User: The target is a Regulator of ribonuclease activity B domain-containing protein from Halarcobacter.

Target sequence: MEKNIKKFFNETAKENNLNLNNKLSWGFYFSHKQSDNLQEAKNLLDPNRYSSSEIIFENKTYYLCVEEISVHNVDSLYNRCKEFQTLAEKLHINSFDGFDVEEIAVS

Starting nanobody, numbered sequentially along the chain: DVQLVESGGGSVQAGGSLRLSCAASGKTSRIFMMGWFRQAPGKEREGVAAGNKLSGDTYYADSVKGRFTVSLDNAENTVYLQMNSLKPEDTALYYCAAGVPVNFPFDKPFLYKYWGQGTQVTVSS

Co-folded model of the target and the binder:
């Protein structure tokens, strides 16, 4: 996990397509065969930290999609991912699937 | 934004080989996972094989392991699928898929943001 996060930051800095010093939309994903365990995770999320959380059903799998609008570095992102991996293990969720990132839309 | 173009599909006898290609164009600097899915008529789309640009790791469905090889050409933003020892049950529409995400399971279609139109592979007995 940490090795891939370090590589992500290194490759993203090279490409200059995404300014990692800005607030960005960080997405975190869980998957499970049932919605109940995901709803329990969703209920435990700090509403002051996460801008949205949503449970979606697609292709016979449930996903919890969590959005954090923030700045991350290697250490803070690793710690966030580790928190979510621990949460998934505690709640017997099949998988913490990892993260992605997008620029925040400006209208 | 990102466009994926598959090629290399066709018809072959059982035991034969095919090589699929998928070239990515557009905003490709954020693509870190590229892979192949397939869908036979009346069945769900299933993951076949994928590569992670960051780790260099490759992933395979059990049904193709040892017969198929996925490879990435990062300089050309292209993923290949070498399919050997083809069987009639490999007959399907093969889709290229690409994603920004890191650490994702390779076989969950929801987690891929970009998709090609598909290329048909037909294996006759």
């Amino acid at each position: 996990m940490e090795k891939n996060i370090k590589k992500f930051f290194n490759e993203t800095a090279k490409e200059n397509n995404l300014n990692l010093n800005n607030k960005l939309s960080w997405g975190f994903y869980f998957s499970h065969k049932q919605s109940d365990n995901l709803q329990e995770a969703k209920n435990l999320l700090d509403p002051n930290r996460y801008s949205s959380s949503e449970i979606i059903f697609e292709n016979k799998t449930y996903y919890l999609c969590v959005e954090e609008i923030s700045v991350h570095n290697v250490d803070s992102l690793y710690n966030r991912c580790k928190e979510f991996q621990t949460l998934a293990e505690k709640l017997h969720i099949n998988s913490f699937d990892g993260f992605d990132v997008e620029e925040i839309a400006v209208s | 934004d990102v466009q994926l173009v598959e090629s290399g599909g066709g018809s072959v006898q059982a035991g034969g080989s095919l090589r699929l290609s998928c070239a990515a164009s557009g905003k490709t600097s954020r693509i870190f996972m590229m892979g192949w899915f397939r869908q036979a008529p009346g069945k769900e789309r299933e993951g076949v094989a994928a590569g992670n640009k960051l780790s260099g790791d490759t992933y395979y469905a059990d049904s193709v392991k040892g017969r198929f090889t996925v490879s990435l050409d990062n300089a050309e933003n292209t993923v290949y699928l070498q399919m050997n020892s083809l069987k009639p049950e490999d007959t399907a529409l093969y889709y290229c898929a690409a994603g920004v995400p890191v650490n994702f399971p390779f076989d969950k279609p929801f987690l891929y943001k970009y998709w090609g139109q598909g290329t048909q592979v037909t294996v006759s007995s």

Model: All the structures and binding effects discussed here are computed predictions, not measurements.

User: Describe the change in predicted affinity resulting from the first step, L54I+L111I.

Model: Predicted affinity falls sharply. In the starting nanobody, Leu54 in CDR2 packs against the target's helical Lys7 and Phe8, and its backbone hydrogen bonds to Lys7. Leu111 in CDR3 rests on the target's Tyr29, Tyr63 and Asp97. Isoleucine branches closer to the backbone and may fit one of these sites poorly, but the variant has no reliable pose to show which. The starting design remains the current lead.

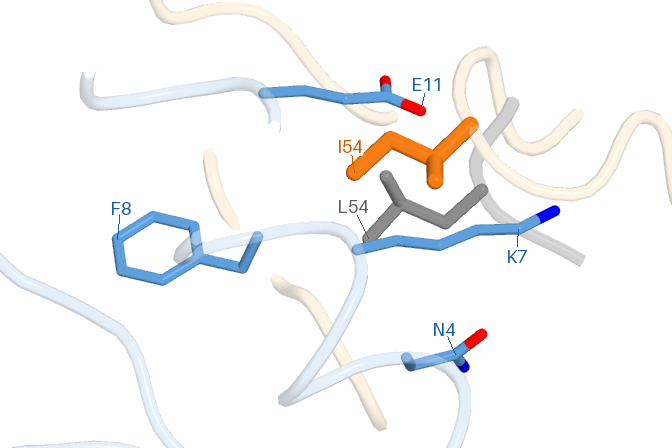
L54I beside the target's Lys7 and Phe8, with the old side chain gray, the new one orange and target residues blue. Only one of the repeated predictions is pictured each time, with dashes for its possible hydrogen bonds; the text counts only contacts that most of the models share.

User: Does S29T+P105G favour or disfavour binding?

Model: It is predicted to do neither. In CDR1, Ser29 only grazes the target's Glu15, whereas threonine hydrogen bonds to it and packs against it. In CDR3, glycine gives up most of Pro105's contact with the target's Asp97. The binder's Arg30 gains packing on the target's Leu18, but hydrogen bonds from its Val102 and Asn103 disappear. Gains and losses may cancel, and neither substitution is kept.

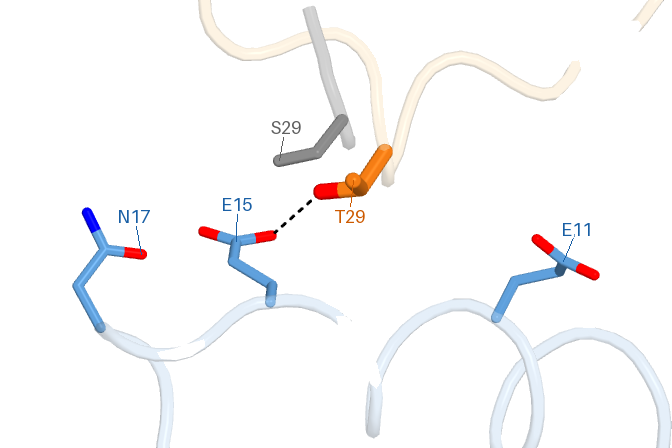
S29T near the target's Glu11, Glu15 and Asn17.

User: Is S55T+N103T expected to be affinity-enhancing or affinity-reducing?

Model: It is expected to be neither. Position 55 in CDR2 just brushes the target's Asn4 and Lys7 with either side chain. In CDR3, Thr103 lacks Asn103's hydrogen bond to the target's Asn4, and the binder's Val102 loses a backbone hydrogen bond. A new salt bridge from the binder's Lys27 to the target's Glu103 may help compensate. The current lead is unchanged.

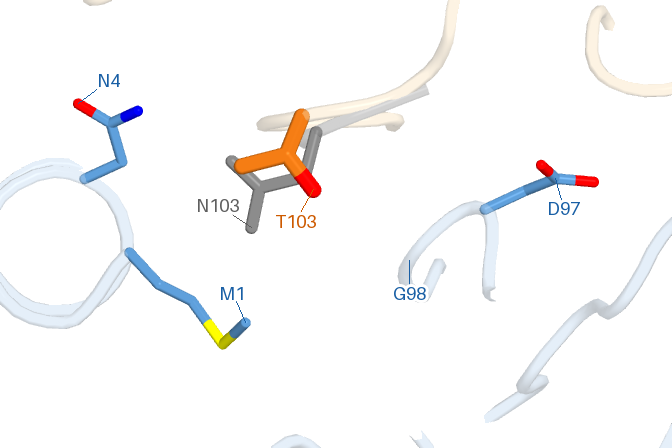
N103T with the target's Asn4, Asp97 and Gly98.

User: Should L54V+F104L be avoided?

Model: Yes, predicted binding drops, so it is left behind. Valine has less reach than the binder's Leu54 toward the target's Lys7 and Phe8, while leucine removes the CDR3 ring that Phe104 lays on the target's Asp97. Either could weaken packing, but the model cannot place this variant with confidence.

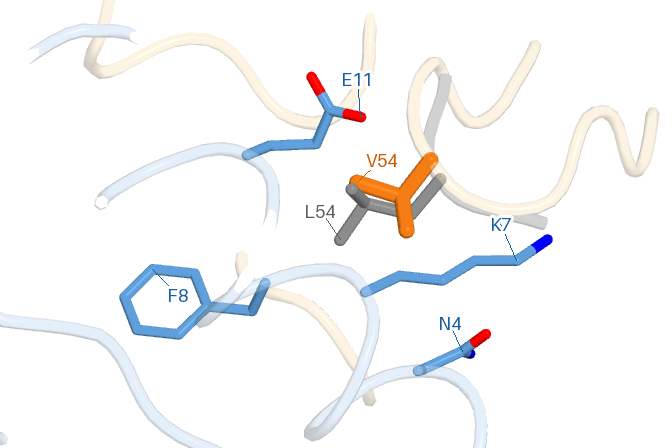
L54V laid onto the earlier design's pose, near the target's Lys7 and Phe8.

User: Can you tell me whether N103G improves or worsens binding?

Model: It greatly worsens predicted binding, leaving no dependable pose, and is not kept. Glycine removes the side chain that hydrogen bonds to the target's Asn4. The Thr103 variant loses that bond without a net penalty, however, so the bond alone is an unlikely explanation. Glycine's flexibility may unsettle this particular version of CDR3.

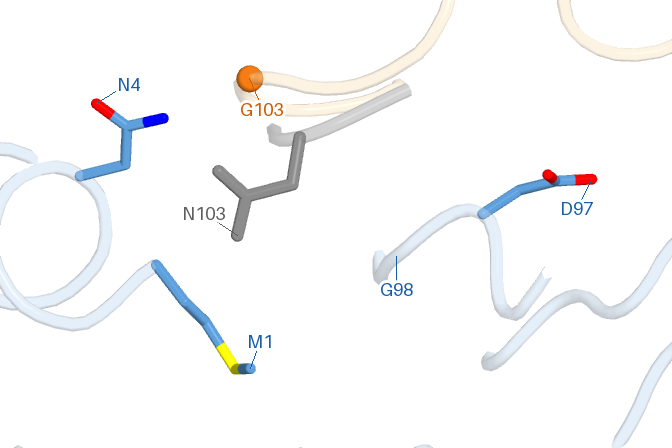
N103G with the target's Asn4, Asp97 and Gly98.

User: How does predicted affinity change with P105K+F110D?

Model: It falls steeply. The binder's Phe110, in CDR3, covers a strand surface formed by the target's Ile56, Glu58, Tyr63 and Cys65. Aspartate would put a negative charge on a largely nonpolar patch, next to a glutamate. Lysine also replaces the rigid Pro105 that sits on the target's Asp97. The variant's placement is uncertain, and the two effects cannot be separated. The starting design still leads.

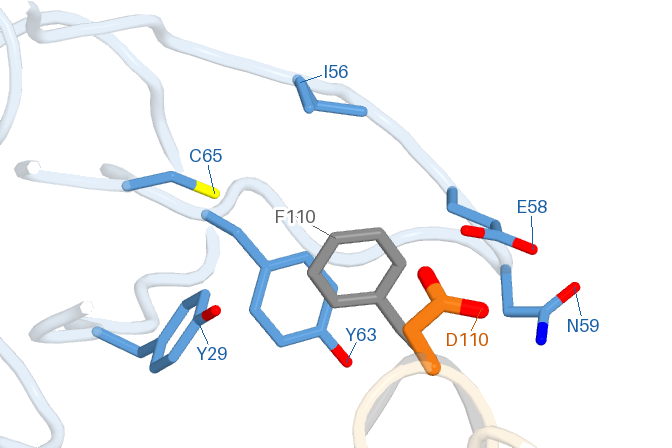
F110D laid onto the earlier design's pose, near the target's Ile56, Glu58, Tyr63 and Cys65.

User: Comment on whether R30Y favours or disfavours binding.

Model: It does neither in the prediction. Arg30 in CDR1 hydrogen bonds to the backbone of the target's Val101, while tyrosine packs on the target's Leu18 instead. This looks like an even trade of a polar contact for a nonpolar one, and arginine stays.

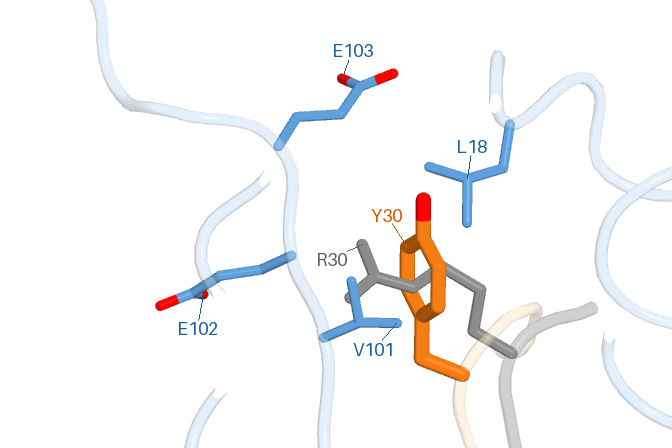
R30Y among the target's Leu18, Val101, Glu102 and Glu103.

User: Is V102A expected to enhance or reduce affinity?

Model: It is expected to reduce it, so valine stays. The binder's Val102, in CDR3, packs on the target's Phe8 and Phe99 and makes a backbone hydrogen bond with the latter. Alanine could still form that bond, so the likelier cost is lost hydrophobic contact with the two rings, though no trustworthy pose confirms this.

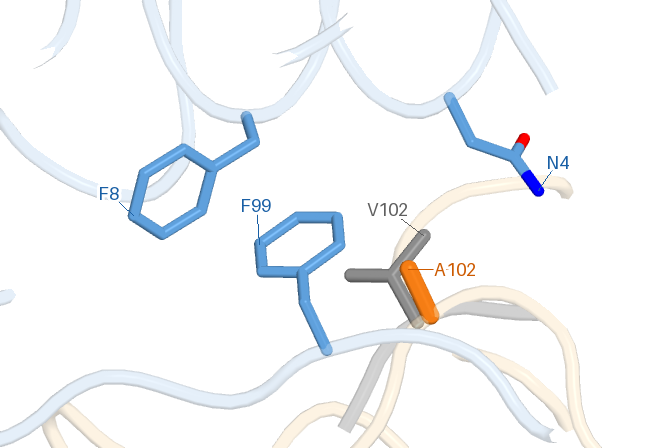
V102A beside the target's Asn4, Phe8 and Phe99.

User: Is S29W+F110Y something to avoid?

Model: Yes, modelled binding weakens. Tryptophan adds a bulky ring where the binder's Ser29 skims the target's Glu15, and tyrosine adds a hydroxyl where the binder's Phe110 meets the patch around the target's Ile56 and Tyr63. Crowding or a buried polar group could be responsible, but the binding geometry is unresolved. Neither substitution carries forward.

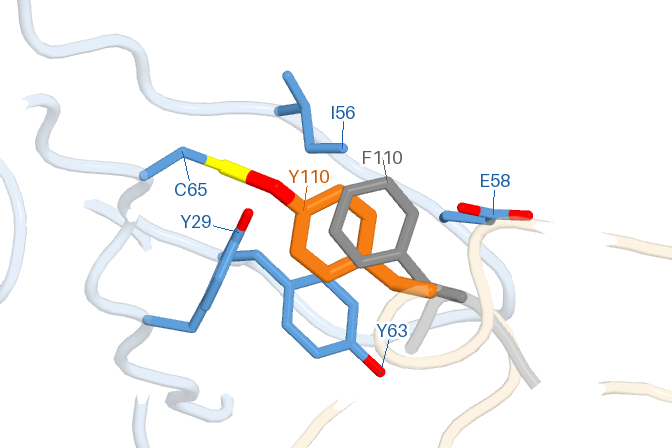
F110Y with the target's Ile56, Glu58, Tyr63 and Cys65.

User: Does F104L on its own improve or worsen binding?

Model: It worsens predicted binding and is dropped. No convincing pose emerges, but leucine may be a poor stand-in for the flat ring of the binder's Phe104 against the target's Asp97. This substitution could also account for the decline with L54V+F104L, so that step says little about Val54.

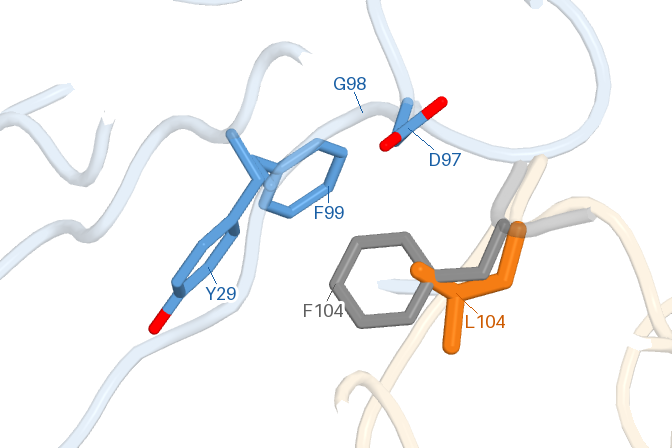
F104L near the target's Tyr29, Asp97, Gly98 and Phe99.

User: Describe what V100T does to predicted affinity.

Model: Predicted affinity rises greatly. The binder's Val100, in CDR3, has no consistent contact with the target. Threonine is similar in shape but carries a hydroxyl, and it both hydrogen bonds to and packs on the target's Asp100. CDR1 also engages more fully: Ser29 hydrogen bonds to the target's Glu15, and Arg30 gains packing on the target's Leu18 and a salt bridge to its Glu102. Giving an acidic side chain a donor may help seat both loops. This variant becomes the current lead.

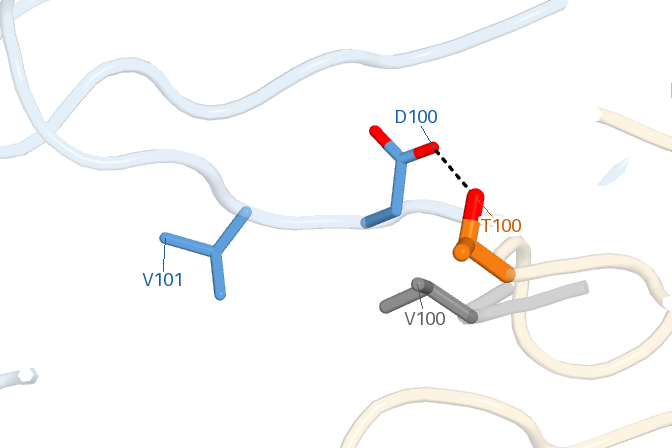
V100T beside the target's Asp100 and Val101.

User: Would V102R+F104I favour or disfavour binding?

Model: It is predicted to disfavour binding strongly. Arginine brings a long, charged side chain to where the binder's Val102 nestles against the target's Phe8 and Phe99, and isoleucine replaces the binder's Phe104 ring near the target's Asp97. Both are plausible misfits, but with no credible pose neither can be singled out. The V100T design stays ahead.

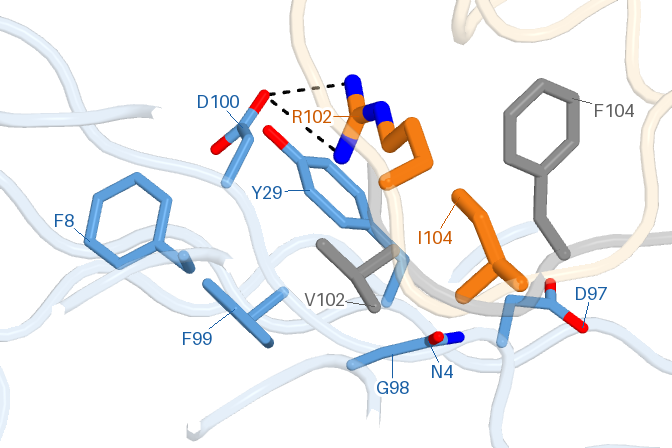
V102R+F104I with the target's Phe8, Tyr29, Asp97 and Phe99.

User: Is L111Y expected to be affinity-enhancing or affinity-reducing?

Model: It is expected to be enhancing. The binder's Tyr111 keeps leucine's packing on the target's Tyr29, Tyr63 and Asp97 and adds a hydrogen bond to Asp97. A ring tipped with a hydroxyl seems well matched to a site that is both aromatic and acidic. Nearby contacts shift, with the binder's Pro101 moving from the target's Tyr29 to its Asp100, and the binder's Arg30 losing its bond to the target's backbone. L111Y joins V100T in the current lead.

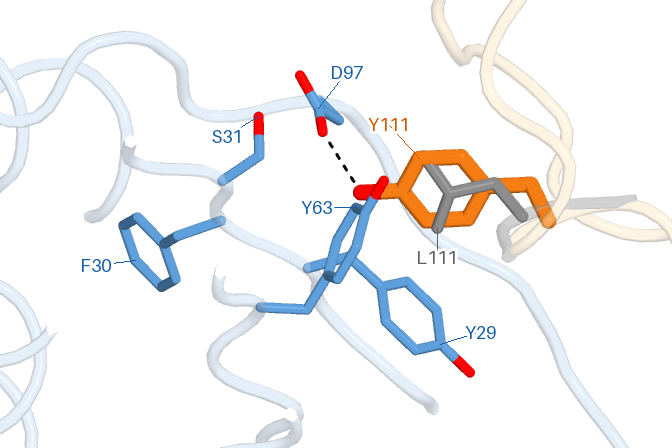
L111Y among the target's Tyr29, Ser31, Tyr63 and Asp97.

User: Should N52F be avoided?

Model: Yes, predicted binding drops, and Asn52 is retained. This CDR2 residue lightly touches the target's Asn4, and phenylalanine finds no lasting partner on the target. The binder's Pro101 loses its packing on the target's Asp100, but the binder's Leu54 and Phe104 gain packing, so the contacts do not clearly explain the decline.

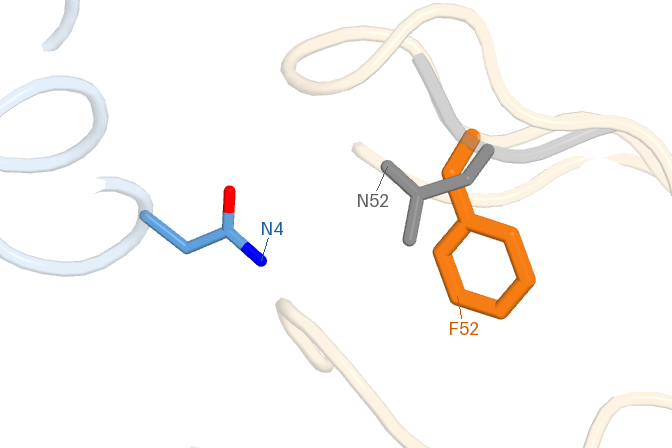
N52F near the target's Asn4.

User: Can you tell me whether N103G+F104A improves or worsens binding?

Model: It improves predicted binding. In the current lead, the binder's Asn103 hydrogen bonds to the backbone of the target's Asp97, which the binder's Phe104 now scarcely touches. After the change, Gly103 makes only light contact, and Ala104 bonds to Asp97 backbone to backbone. The binder's Pro101 packs on the target's Tyr29 and Phe99, and its Arg30 regains the bond to the target's Val101, although the framework's Glu44 loses a salt bridge to the target's Lys60.

Smaller residues may let CDR3 lie closer to the target's strand. N103G alone is strongly unfavourable in the starting design, so its effect appears to depend on Ala104, the intervening substitutions or both. The pair enters the current lead together.

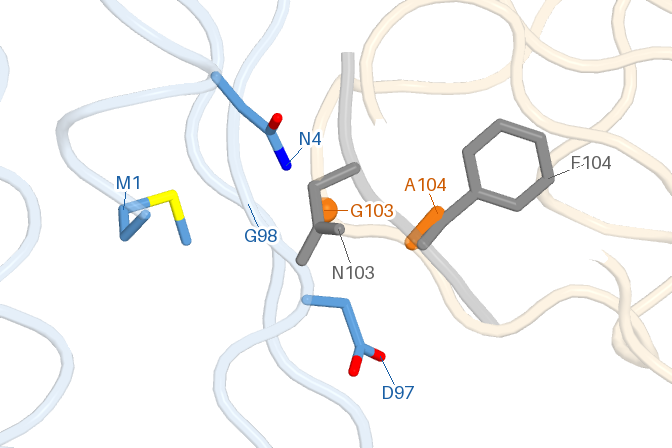
N103G+F104A with the target's Asn4, Asp97 and Gly98.

User: What change in predicted affinity results from S29D?

Model: Predicted affinity falls. By now the binder's Ser29 hydrogen bonds to and packs on the target's Glu15, whereas aspartate makes only glancing contact with Glu15 and Asn17. The binder's neighbouring Arg30 also loses its salt bridges to the target's Glu15 and Glu102 and its bond to the Val101 backbone. Repulsion between like charges probably displaces CDR1, outweighing a few gains elsewhere. Serine stays.

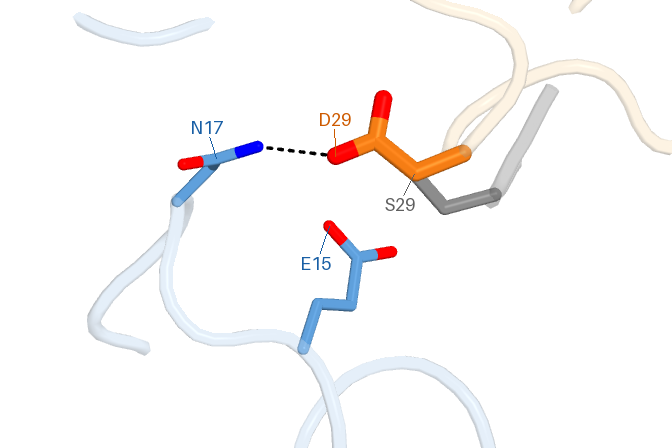
S29D beside the target's Glu15 and Asn17.

User: Which design comes out best overall?

Model: The one carrying V100T+N103G+F104A+L111Y, all in CDR3. It is predicted to bind far better than the starting nanobody, and its interface is modelled with confidence.

Final sequence: DVQLVESGGGSVQAGGSLRLSCAASGKTSRIFMMGWFRQAPGKEREGVAAGNKLSGDTYYADSVKGRFTVSLDNAENTVYLQMNSLKPEDTALYYCAAGTPVGAPFDKPFYYKYWGQGTQVTVSS

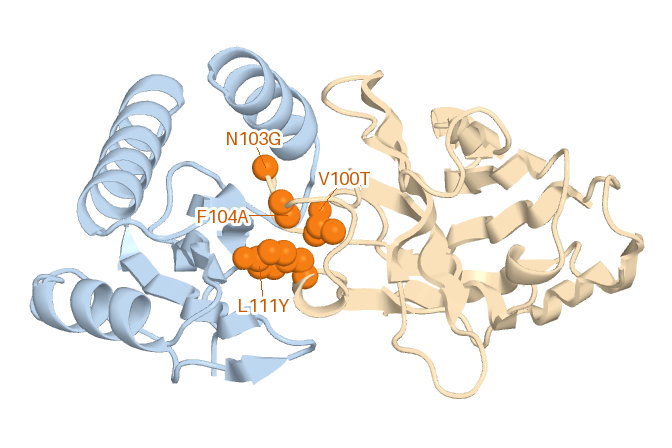
The whole final complex, with the target pale blue, the binder pale orange and side chains that differ from the start as orange spheres.

User: What does this target want from a binder?

Model: The predictions favour hydrophobic packing bordered by partners for the target's acidic residues. On the binder, Val102 fits against the target's Phe8 and Phe99, Pro101 against Tyr29 and Phe99, and Phe110 against Ile56, Glu58 and Tyr63. The binder's Leu54 and Phe32 cover the target's helix around Phe8.

Hydroxyls are favoured near the target's carboxylates: the binder's Tyr111 at Asp97, Ser29 at Glu15 and Thr100 near Asp100, although that last contact comes and goes in later models. The binder's Arg30 and Lys113 supply positive charge to the target's Glu102. With Thr100 and Tyr111 in place, the small Gly103 and Ala104 pair suits backbone bonding to the target's Asp97.

The predictions argue against a negative charge at binder position 29, alanine at 102 and phenylalanine at 52, and against Gly103 or Leu104 alone in the starting loop. Charges at binder positions 102 and 110 also look risky, though that evidence comes only from paired substitutions.